# Substitutions in a nanobody designed against a BetR domain-containing protein

Target, a BetR domain-containing protein from Microbacterium: MDINSERRVAANVAALISTHPLTTVAQAADMREEDLNARLHGHASFTVNDLVRVGGFLRLPAAQFMEGLTA

Starting nanobody (VHH), 124 residues: QVQLVESGGGLVQAGGSLKVSCAASGRTDGILIMAWFRQAPGKEREFVSGIDVFGKTEYADSVKGRFTISRDNTKNTVSLQMDSLKPEDTAVYYCAALFQLLDSFSDPDDYDYWGQGTQVTVSS

Folding the sequences together gives this model.
């Protein structure tokens, strides 16, 4: 996944989790809050497993985080 | 595209209070940071305050303790409550929006969209 796609995914995740505490989302995604924050700020990439876990918490398919990538 | 419209500016006496608001319209789903900048005559635009979608805030040192930023995520509206106003707070206040999370909100060059500004004038 290229850098622009990674930024879009991170922005989509941030927007969708914004109504939840970061600590709760990080626990659901089986990661430390610092690791989630790094991904949200573009310092690390979300893996497919990360997106599935966050999606499971939100009751959204992982594909929701891919909005706006490719036509 | 995103349009930002500021409102609530005006004339107020020193020591008074004023609230400015910024409403975002258009494709607003992805706005992650909203911020206020201001520009006084003959000066460069300077950061005032910013807030991200998680509620993290940043304030310029000159306004800490006097200004409070807030965001209504359901309306994509950001407000700046300005208390204990001073003549040096006189400026055009601009709203800006950013589609990326950053550790610092204070660099105007990072922002994607800007409003037209609202005048705040503080008389002595």
């Amino acid at each position: 996944m290229d850098i622009n796609s990674e930024r879009r995914v991170a922005a989509n995740v941030a927007a969708l989790i914004s109504t939840h505490p970061l600590t709760t989302v990080a626990q659901a995604a089986d990661m430390r809050e610092e690791d989630l924050n790094a991904r949200l700020h573009g310092h690390a990439s979300f893996t497919v497993n990360d997106l599935v876990r966050v999606g499971g918490f939100l009751r959204l398919p992982a594909a929701q985080f891919m909005e706006g990538l490719t036509a | 595209q995103v349009q930002l419209v500021e409102s609530g500016g005006g004339l107020v006496q020193a020591g008074g209070s004023l609230k400015v608001s910024c409403a975002a319209s258009g494709r607003t789903d992805g706005i992650l940071i909203m911020a206020w900048f201001r520009q006084a005559p003959g000066k460069e635009r300077e950061f005032v305050s910013g807030i991200d979608v998680f509620g993290k805030t940043e304030y310029a040192d000159s306004v800490k303790g006097r200004f409070t930023i807030s965001r209504d995520n359901t309306k994509n509206t950001v407000s700046l409550q300005m208390d204990s106003l001073k003549p040096e707070d006189t400026a055009v206040y601009y709203c800006a929006a950013l589609f990326q999370l950053l550790d610092s909100f204070s660099d105007p060059d990072d922002y994607d969209y800007w409003g037209q500004g609202t005048q705040v004038t503080v008389s002595s």

The site lay mostly on helices of the target. From the nanobody's CDR1 loop, Leu32 rested on target Ala11, Ala14 and Ala15. In CDR2, Val53 met target Ser18, while Phe54 covered a patch that included Ile17, Leu22 and Leu40. From CDR3, Leu101 reached target Leu40 and His41, and Asp103 hydrogen-bonded to His43 in a target loop. Residues are numbered sequentially along each chain, not by an antibody scheme.

All structures were modelled, and each effect came from comparing predicted complexes, not from measurement. Every trial altered the nanobody and was judged against the template, meaning the best design up to that point.

## Trial 1: Leu101→Asn

Leu101 in CDR3 lay against target Leu40 and His41. Replacing it with asparagine was predicted to be strongly deleterious, and the template was kept. The variant could not be placed reliably on the target. Asparagine is close to leucine in size but polar, so the loss of nonpolar contact was the likely cause.

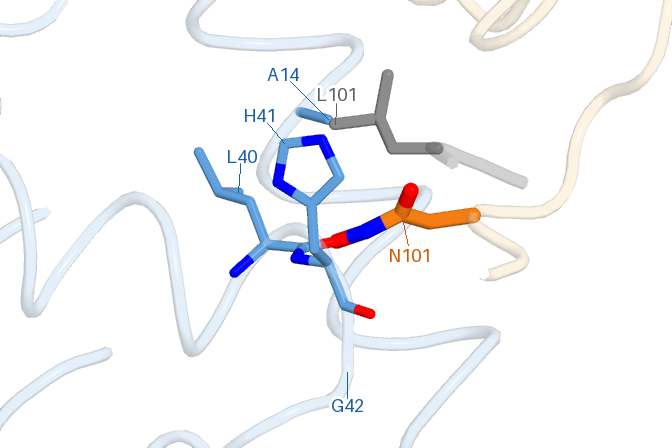
Leu101→Asn near target Leu40 and His41, with the old side chain in gray, the new one in orange and target residues in blue. In every panel, a dashed line is a polar contact in that particular model; only those that persist from model to model count as bonds in the text.

## Trial 2: Gln100→Tyr

Gln100, also in CDR3, only grazed target Arg7. Tyrosine here was expected to help, and the variant became the template. Tyr100 packed against target Arg7, Arg8 and Ala11 and hydrogen-bonded to Arg8. Nearby, Leu101 gained contact with target Ala14, and Asp103 settled against His43. A flat ring suits the long arginine side chains, and this broader packing probably drove the gain.

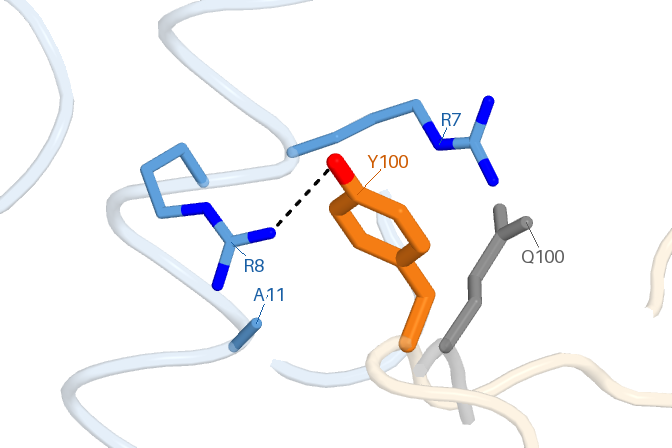
Gln100→Tyr with target Arg7, Arg8 and Ala11.

## Trial 3: Phe99→Asp

The CDR3 residue Phe99 made only glancing contact with target Arg8 and Ala11. The aspartate variant was predicted to bind better, so Asp99 joined Tyr100 in the template. It formed a salt bridge with Arg8, but that need not have caused the improvement. Exchanging a poorly packed ring for a small polar group may have been enough.

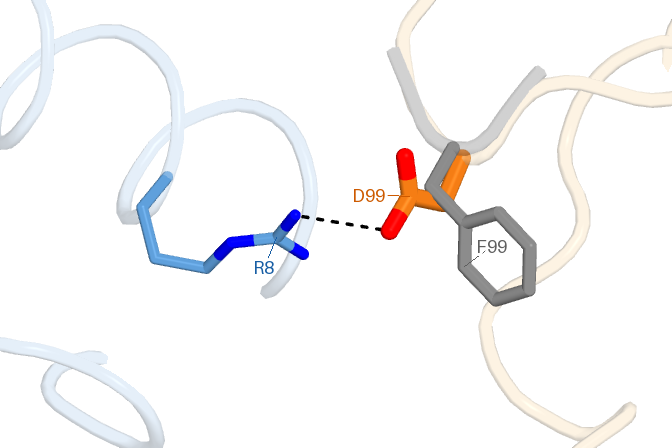
Phe99→Asp beside target Arg8.

## Trial 4: Phe54→Thr

Phe54 in CDR2 spread across target Ala14, Ile17, Ser18, Leu22 and Leu40. Threonine was expected to hurt badly and was not adopted. No convincing binding arrangement emerged. A short, partly polar side chain presumably could not cover this broad, largely hydrophobic patch.

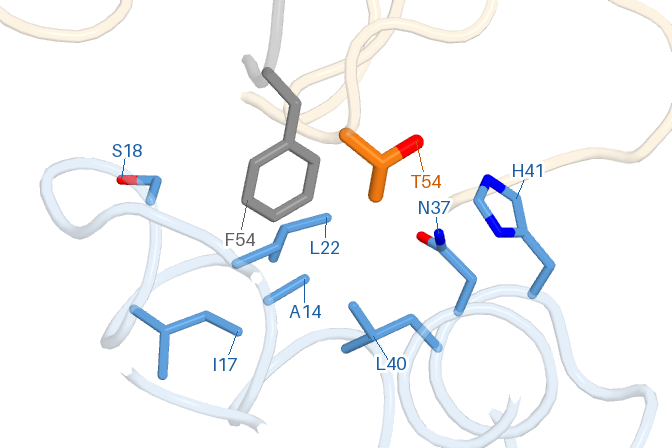
Phe54→Thr with target Ala14, Ile17, Ser18, Leu22 and Leu40.

## Trial 5: Leu32→Tyr

In CDR1, Leu32 sat on target Ala11, Ala14 and Ala15. With tyrosine in its place, the nanobody was predicted to bind far worse, and leucine stayed. The position of the variant on the target became uncertain. Alanines let a partner approach a helix closely, and the larger ring may not have fitted that narrow space.

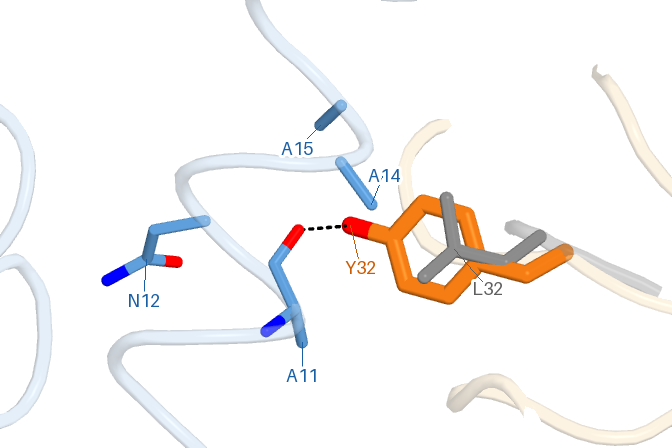
Leu32→Tyr facing target Ala11, Ala14 and Ala15.

## Trial 6: Phe54→Tyr

This substitution added a hydroxyl to the ring covering target Ala14, Ile17, Ser18, Leu22 and Leu40. It was predicted to be highly deleterious, leaving the template unchanged. Tyr54 hydrogen-bonded to the backbone of Ala14 and still touched Ser18 and Leu22, but no longer packed against Ile17 or Leu40. Accommodating the hydroxyl apparently shifted the ring, at a cost the new bond did not repay.

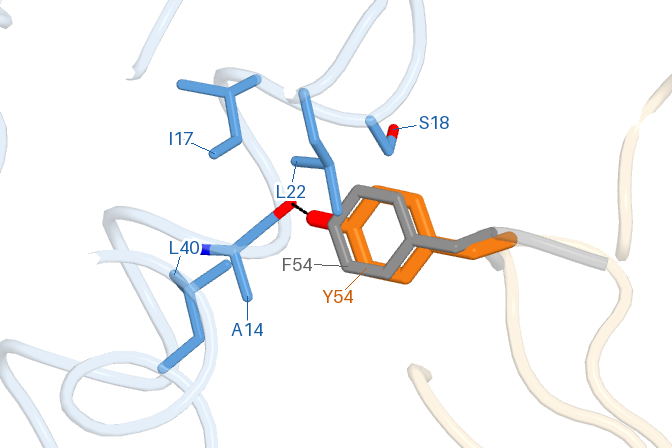
Phe54→Tyr with target Ala14, Ile17, Ser18, Leu22 and Leu40.

## Trial 7: Tyr100→Val

Tyr100 lay along target Arg7, Arg8 and Ala11, with a hydrogen bond to Arg8. The valine variant was predicted to bind much worse and was set aside. Val100 scarcely reached those residues. Although hydrophobic, it was probably too short to replace the face of a ring.

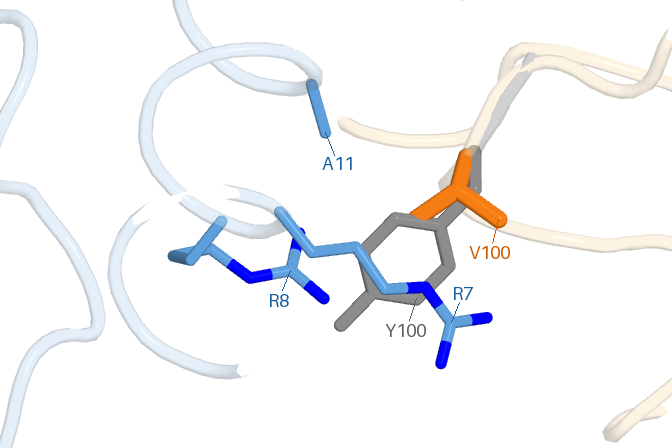
Tyr100→Val near target Arg7, Arg8 and Ala11.

## Trial 8: Val53→His and Leu101→Gln

Val53 in CDR2 touched target Ser18, while Leu101 in CDR3 contacted Ala14, Leu40 and His41. Together, the substitutions were expected to hurt severely, and neither was kept. The complex had no dependable modelled arrangement. Glutamine may have failed as asparagine had at position 101, but its effect could not be separated from that of His53.

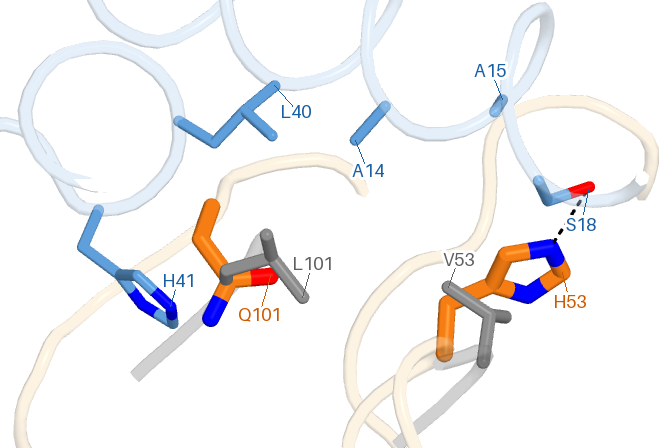
Val53→His and Leu101→Gln with target Ala14, Ser18, Leu40 and His41.

## Trial 9: Leu102→Tyr

Leu102 in CDR3 only brushed target His41. Tyrosine was predicted to be deleterious, so the template retained leucine. Tyr102 made marginal contact with Arg7 and His41, adding bulk without firm packing. These contacts did not explain the loss.

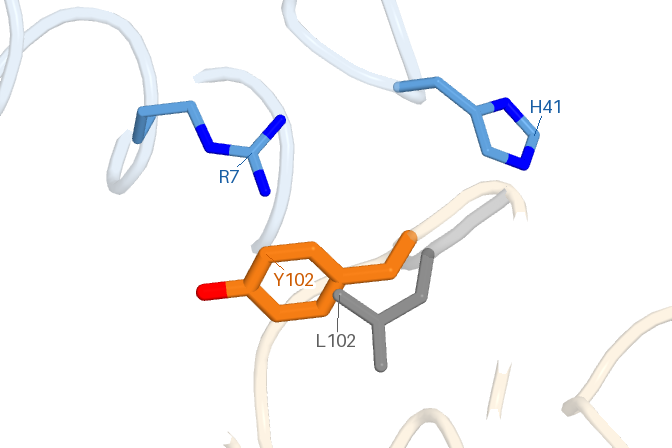
Leu102→Tyr near target Arg7 and His41.

## Trial 10: Val53→Ile

Val53 rested on target Ser18, and isoleucine lengthened it by one carbon. The variant was predicted to bind worse and was dropped. Ile53 still packed against Ser18 and found no new partner. The contacts gave no clear reason, though the extra carbon may have crowded a close fit.

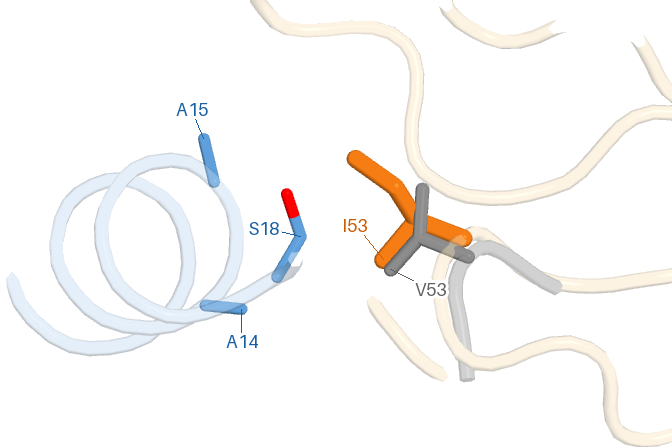
Val53→Ile with target Ala14, Ala15 and Ser18.

## Trial 11: Leu101→Asp

Aspartate introduced a negative charge where leucine met target Ala14, Leu40 and His41. This was expected to hurt greatly, and Leu101 remained. The variant found no well-defined position on the target. Burying a carboxylate is costly, but uncharged asparagine had also fared badly, which pointed to a need for nonpolar packing.

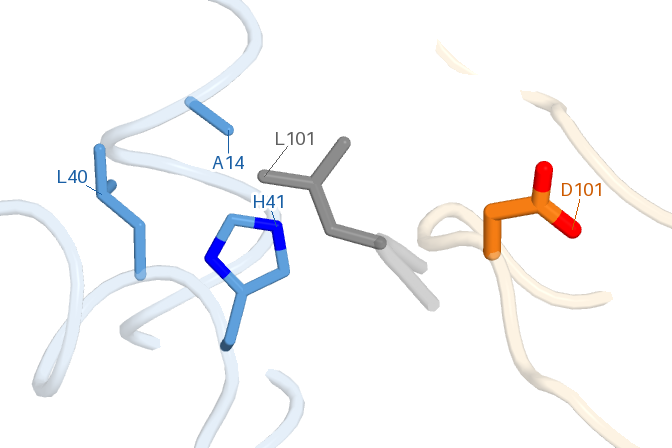
Leu101→Asp with target Ala14, Leu40 and His41.

## Trial 12: Tyr100→Ile

Isoleucine replaced the ring that lay against target Arg7, Arg8 and Ala11. The substitution was predicted to be deleterious, though less so than valine, and was not carried forward. Ile100 touched the same residues only lightly. A branched aliphatic chain seemed a poor match for a surface that a flat ring could cover.

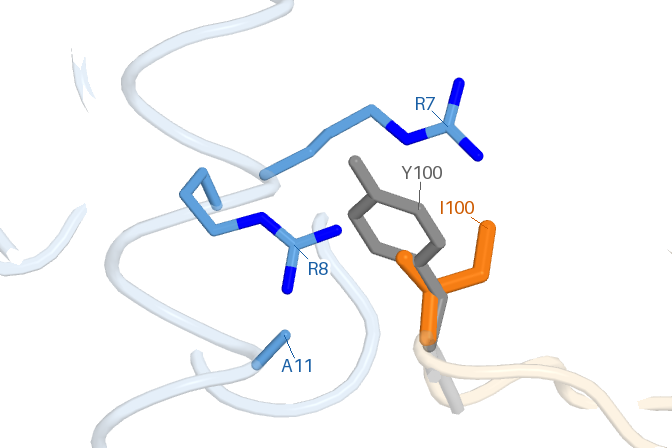
Tyr100→Ile near target Arg7, Arg8 and Ala11.

## Trial 13: Phe54→Asn

Here a small amide replaced the ring on target Ala14, Ile17, Ser18, Leu22 and Leu40. The nanobody was predicted to bind far worse, and the template stood. Its placement on the target was unreliable. Taken with threonine and tyrosine, asparagine suggested that the patch required a side chain both large and wholly nonpolar.

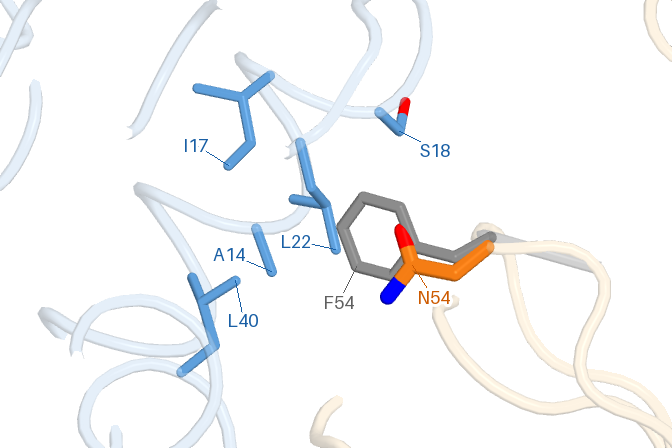
Phe54→Asn, with the variant overlaid on the template's pose, beside target Ala14, Ile17, Ser18, Leu22 and Leu40.

## Trial 14: Asp99→Tyr

Asp99 formed a salt bridge with target Arg8. Changing it to tyrosine was expected to hurt, and aspartate was retained. Like the original phenylalanine, Tyr99 merely skimmed Arg8 and Ala11. The salt bridge was gone, but the return of a bulky ring with little to pack against could also account for the result.

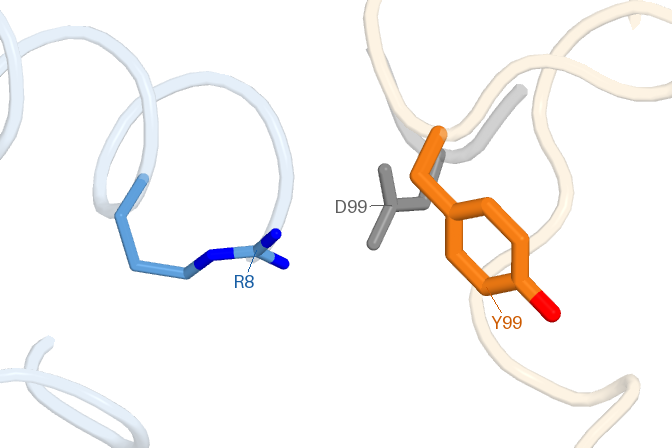
Asp99→Tyr beside target Arg8.

## Trial 15: Val53→Gly

Glycine removed the side chain that touched target Ser18. The substitution was predicted to be severely deleterious and was discarded. No trustworthy complex was obtained. Lost packing and a more flexible CDR2, right beside Phe54, may both have contributed. Since isoleucine had also fared worse, valine appeared to be about the size this position needed.

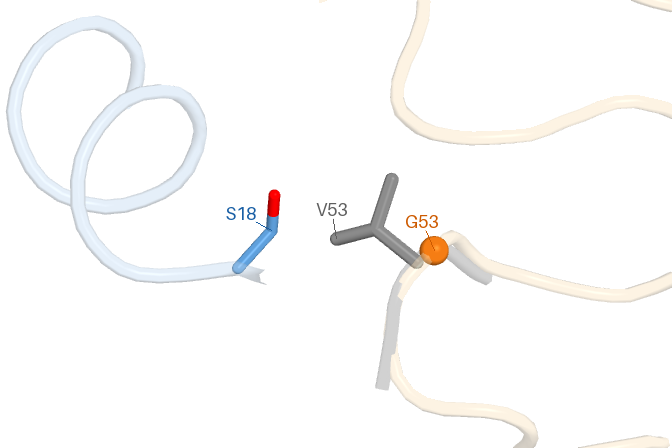
Val53→Gly opposite target Ser18.

## Trial 16: Asp99→Asn

Asparagine kept the shape of Asp99 but removed the charge that paired with target Arg8. The substitution was predicted to be neutral, and the template kept aspartate. Asn99 made only faint contact with Arg8 and Ala11. The salt bridge therefore seemed dispensable, and the earlier gain more likely came from replacing an aromatic ring with a small polar residue.

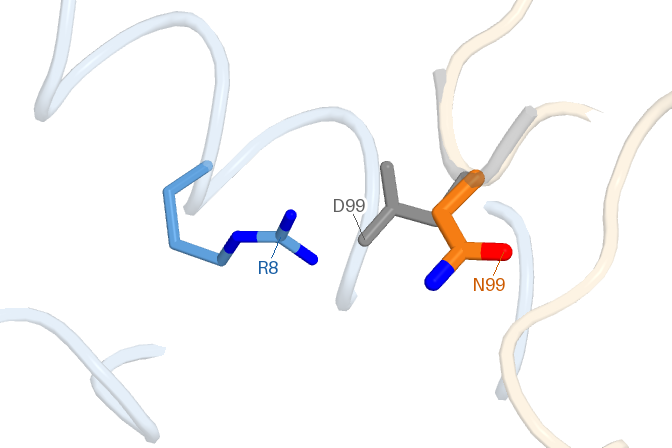
Asp99→Asn beside target Arg8.

## Trial 17: Gly30→Lys and Ile33→Val

Both positions lay in CDR1, where Gly30 hardly touched target Ala15 and Ile33 had no consistent target contact. The pair was predicted to be beneficial, and both substitutions entered the template. Lys30 formed a salt bridge with Glu67 in a target loop, as did the nanobody's unchanged Arg27, although Lys30 also approached the positive charge of target Arg8. Val33 stayed out of steady contact. The new charge pairs were a plausible source of the gain, but an indirect effect of Val33 could not be excluded.

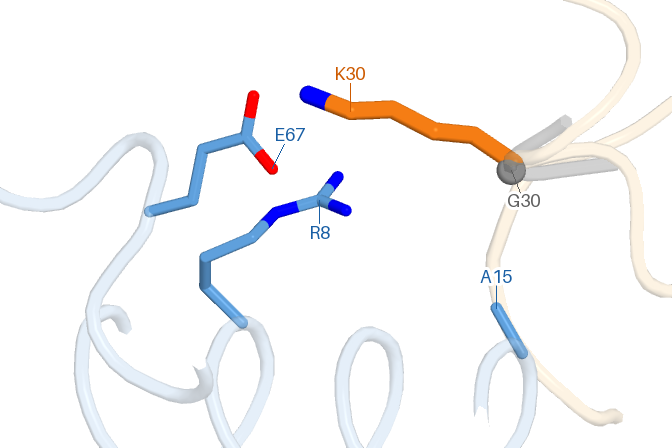
Gly30→Lys with target Arg8, Ala15 and Glu67.

## Trial 18: Lys30→Tyr and Asp103→Asn

Lys30 paired with target Glu67 and lay near Arg8, while Asp103 in CDR3 packed against and hydrogen-bonded to target His43. The double variant was predicted to bind much worse, so neither substitution was adopted. Tyr30 offered Glu67 only a hydrogen bond, and the nanobody's Arg27 lost its salt bridge too. Asn103 kept the hydrogen bond to His43 but not the packing. Losses at either site, or both, could have been responsible.

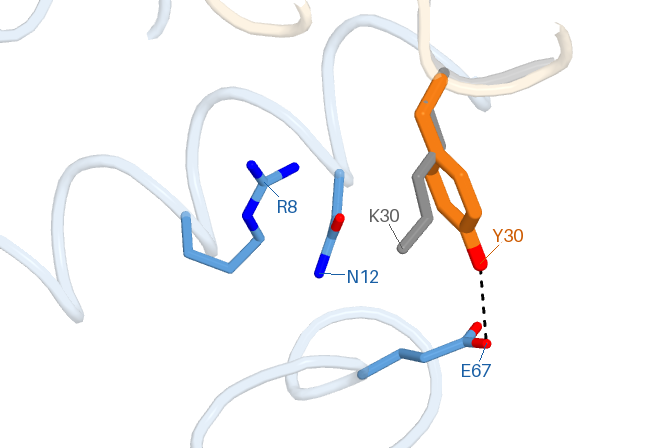
Lys30→Tyr with target Arg8, Asn12 and Glu67.

## Trial 19: Tyr100→Phe

Tyr100 packed against target Arg7, Arg8 and Ala11 and hydrogen-bonded to Arg8. Removing its hydroxyl was predicted to be neutral, and tyrosine stayed in the template. Phe100 preserved the packing without the hydrogen bond, and the nanobody's Lys30 no longer sat close to Arg8. Alongside the valine and isoleucine results, this suggested that the ring mattered more than the hydroxyl.

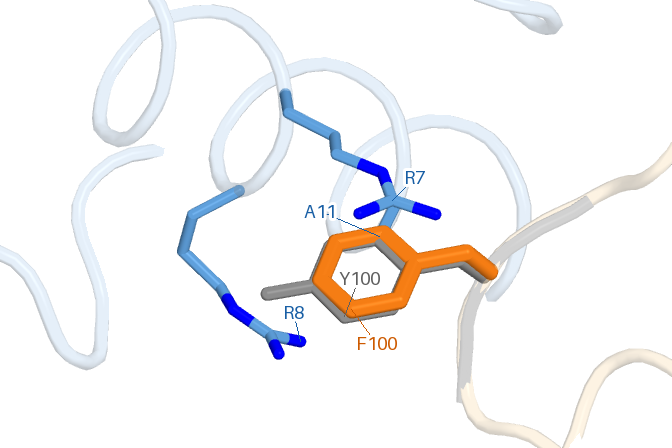
Tyr100→Phe with target Arg7, Arg8 and Ala11.

## The resulting design

The best design was the template from trial 17, carrying Gly30→Lys, Ile33→Val, Phe99→Asp and Gln100→Tyr. It was predicted to bind far better than the starting nanobody, and its interface was modelled with confidence.

Final nanobody: QVQLVESGGGLVQAGGSLKVSCAASGRTDKILVMAWFRQAPGKEREFVSGIDVFGKTEYADSVKGRFTISRDNTKNTVSLQMDSLKPEDTAVYYCAALDYLLDSFSDPDDYDYWGQGTQVTVSS

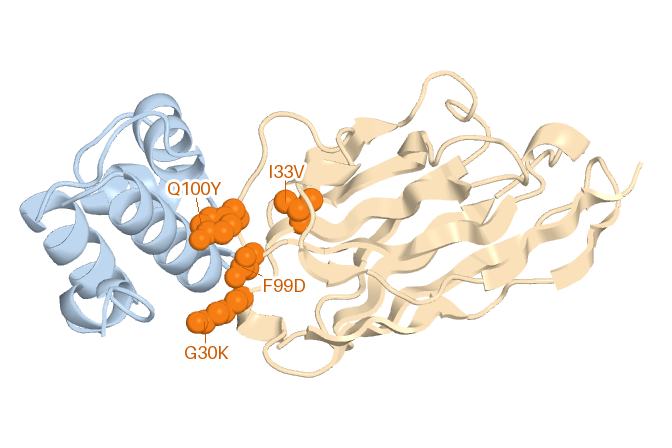
The final complex, with the target in pale blue, the nanobody in pale orange and side chains that differ from the start as orange spheres.

## What this target wants from a binder

The predictions favored a closely fitted nonpolar core. In the nanobody, this meant Phe54 on the patch around target Ile17, Leu22 and Leu40, Leu101 against Ala14, Leu40 and His41, Leu32 over the alanines, and Val53 at Ser18. No tested replacement at these positions was tolerated without a predicted loss.

Around that core, they favored an aromatic ring at nanobody position 100, against target Arg7, Arg8 and Ala11, and a small polar residue at 99, charged or not. Positive Arg27 and Lys30 facing target Glu67, and Asp103 at target His43, also appeared worth keeping, although that evidence came only from paired substitutions.

The predictions disfavored polar groups at nanobody positions 54 and 101, a larger or smaller residue at 53, branched aliphatic chains at 100, and tyrosine at 32, 99 or 102. Overall, they favored a side chain's fit to the surface over any single hydrogen bond or salt bridge it could add.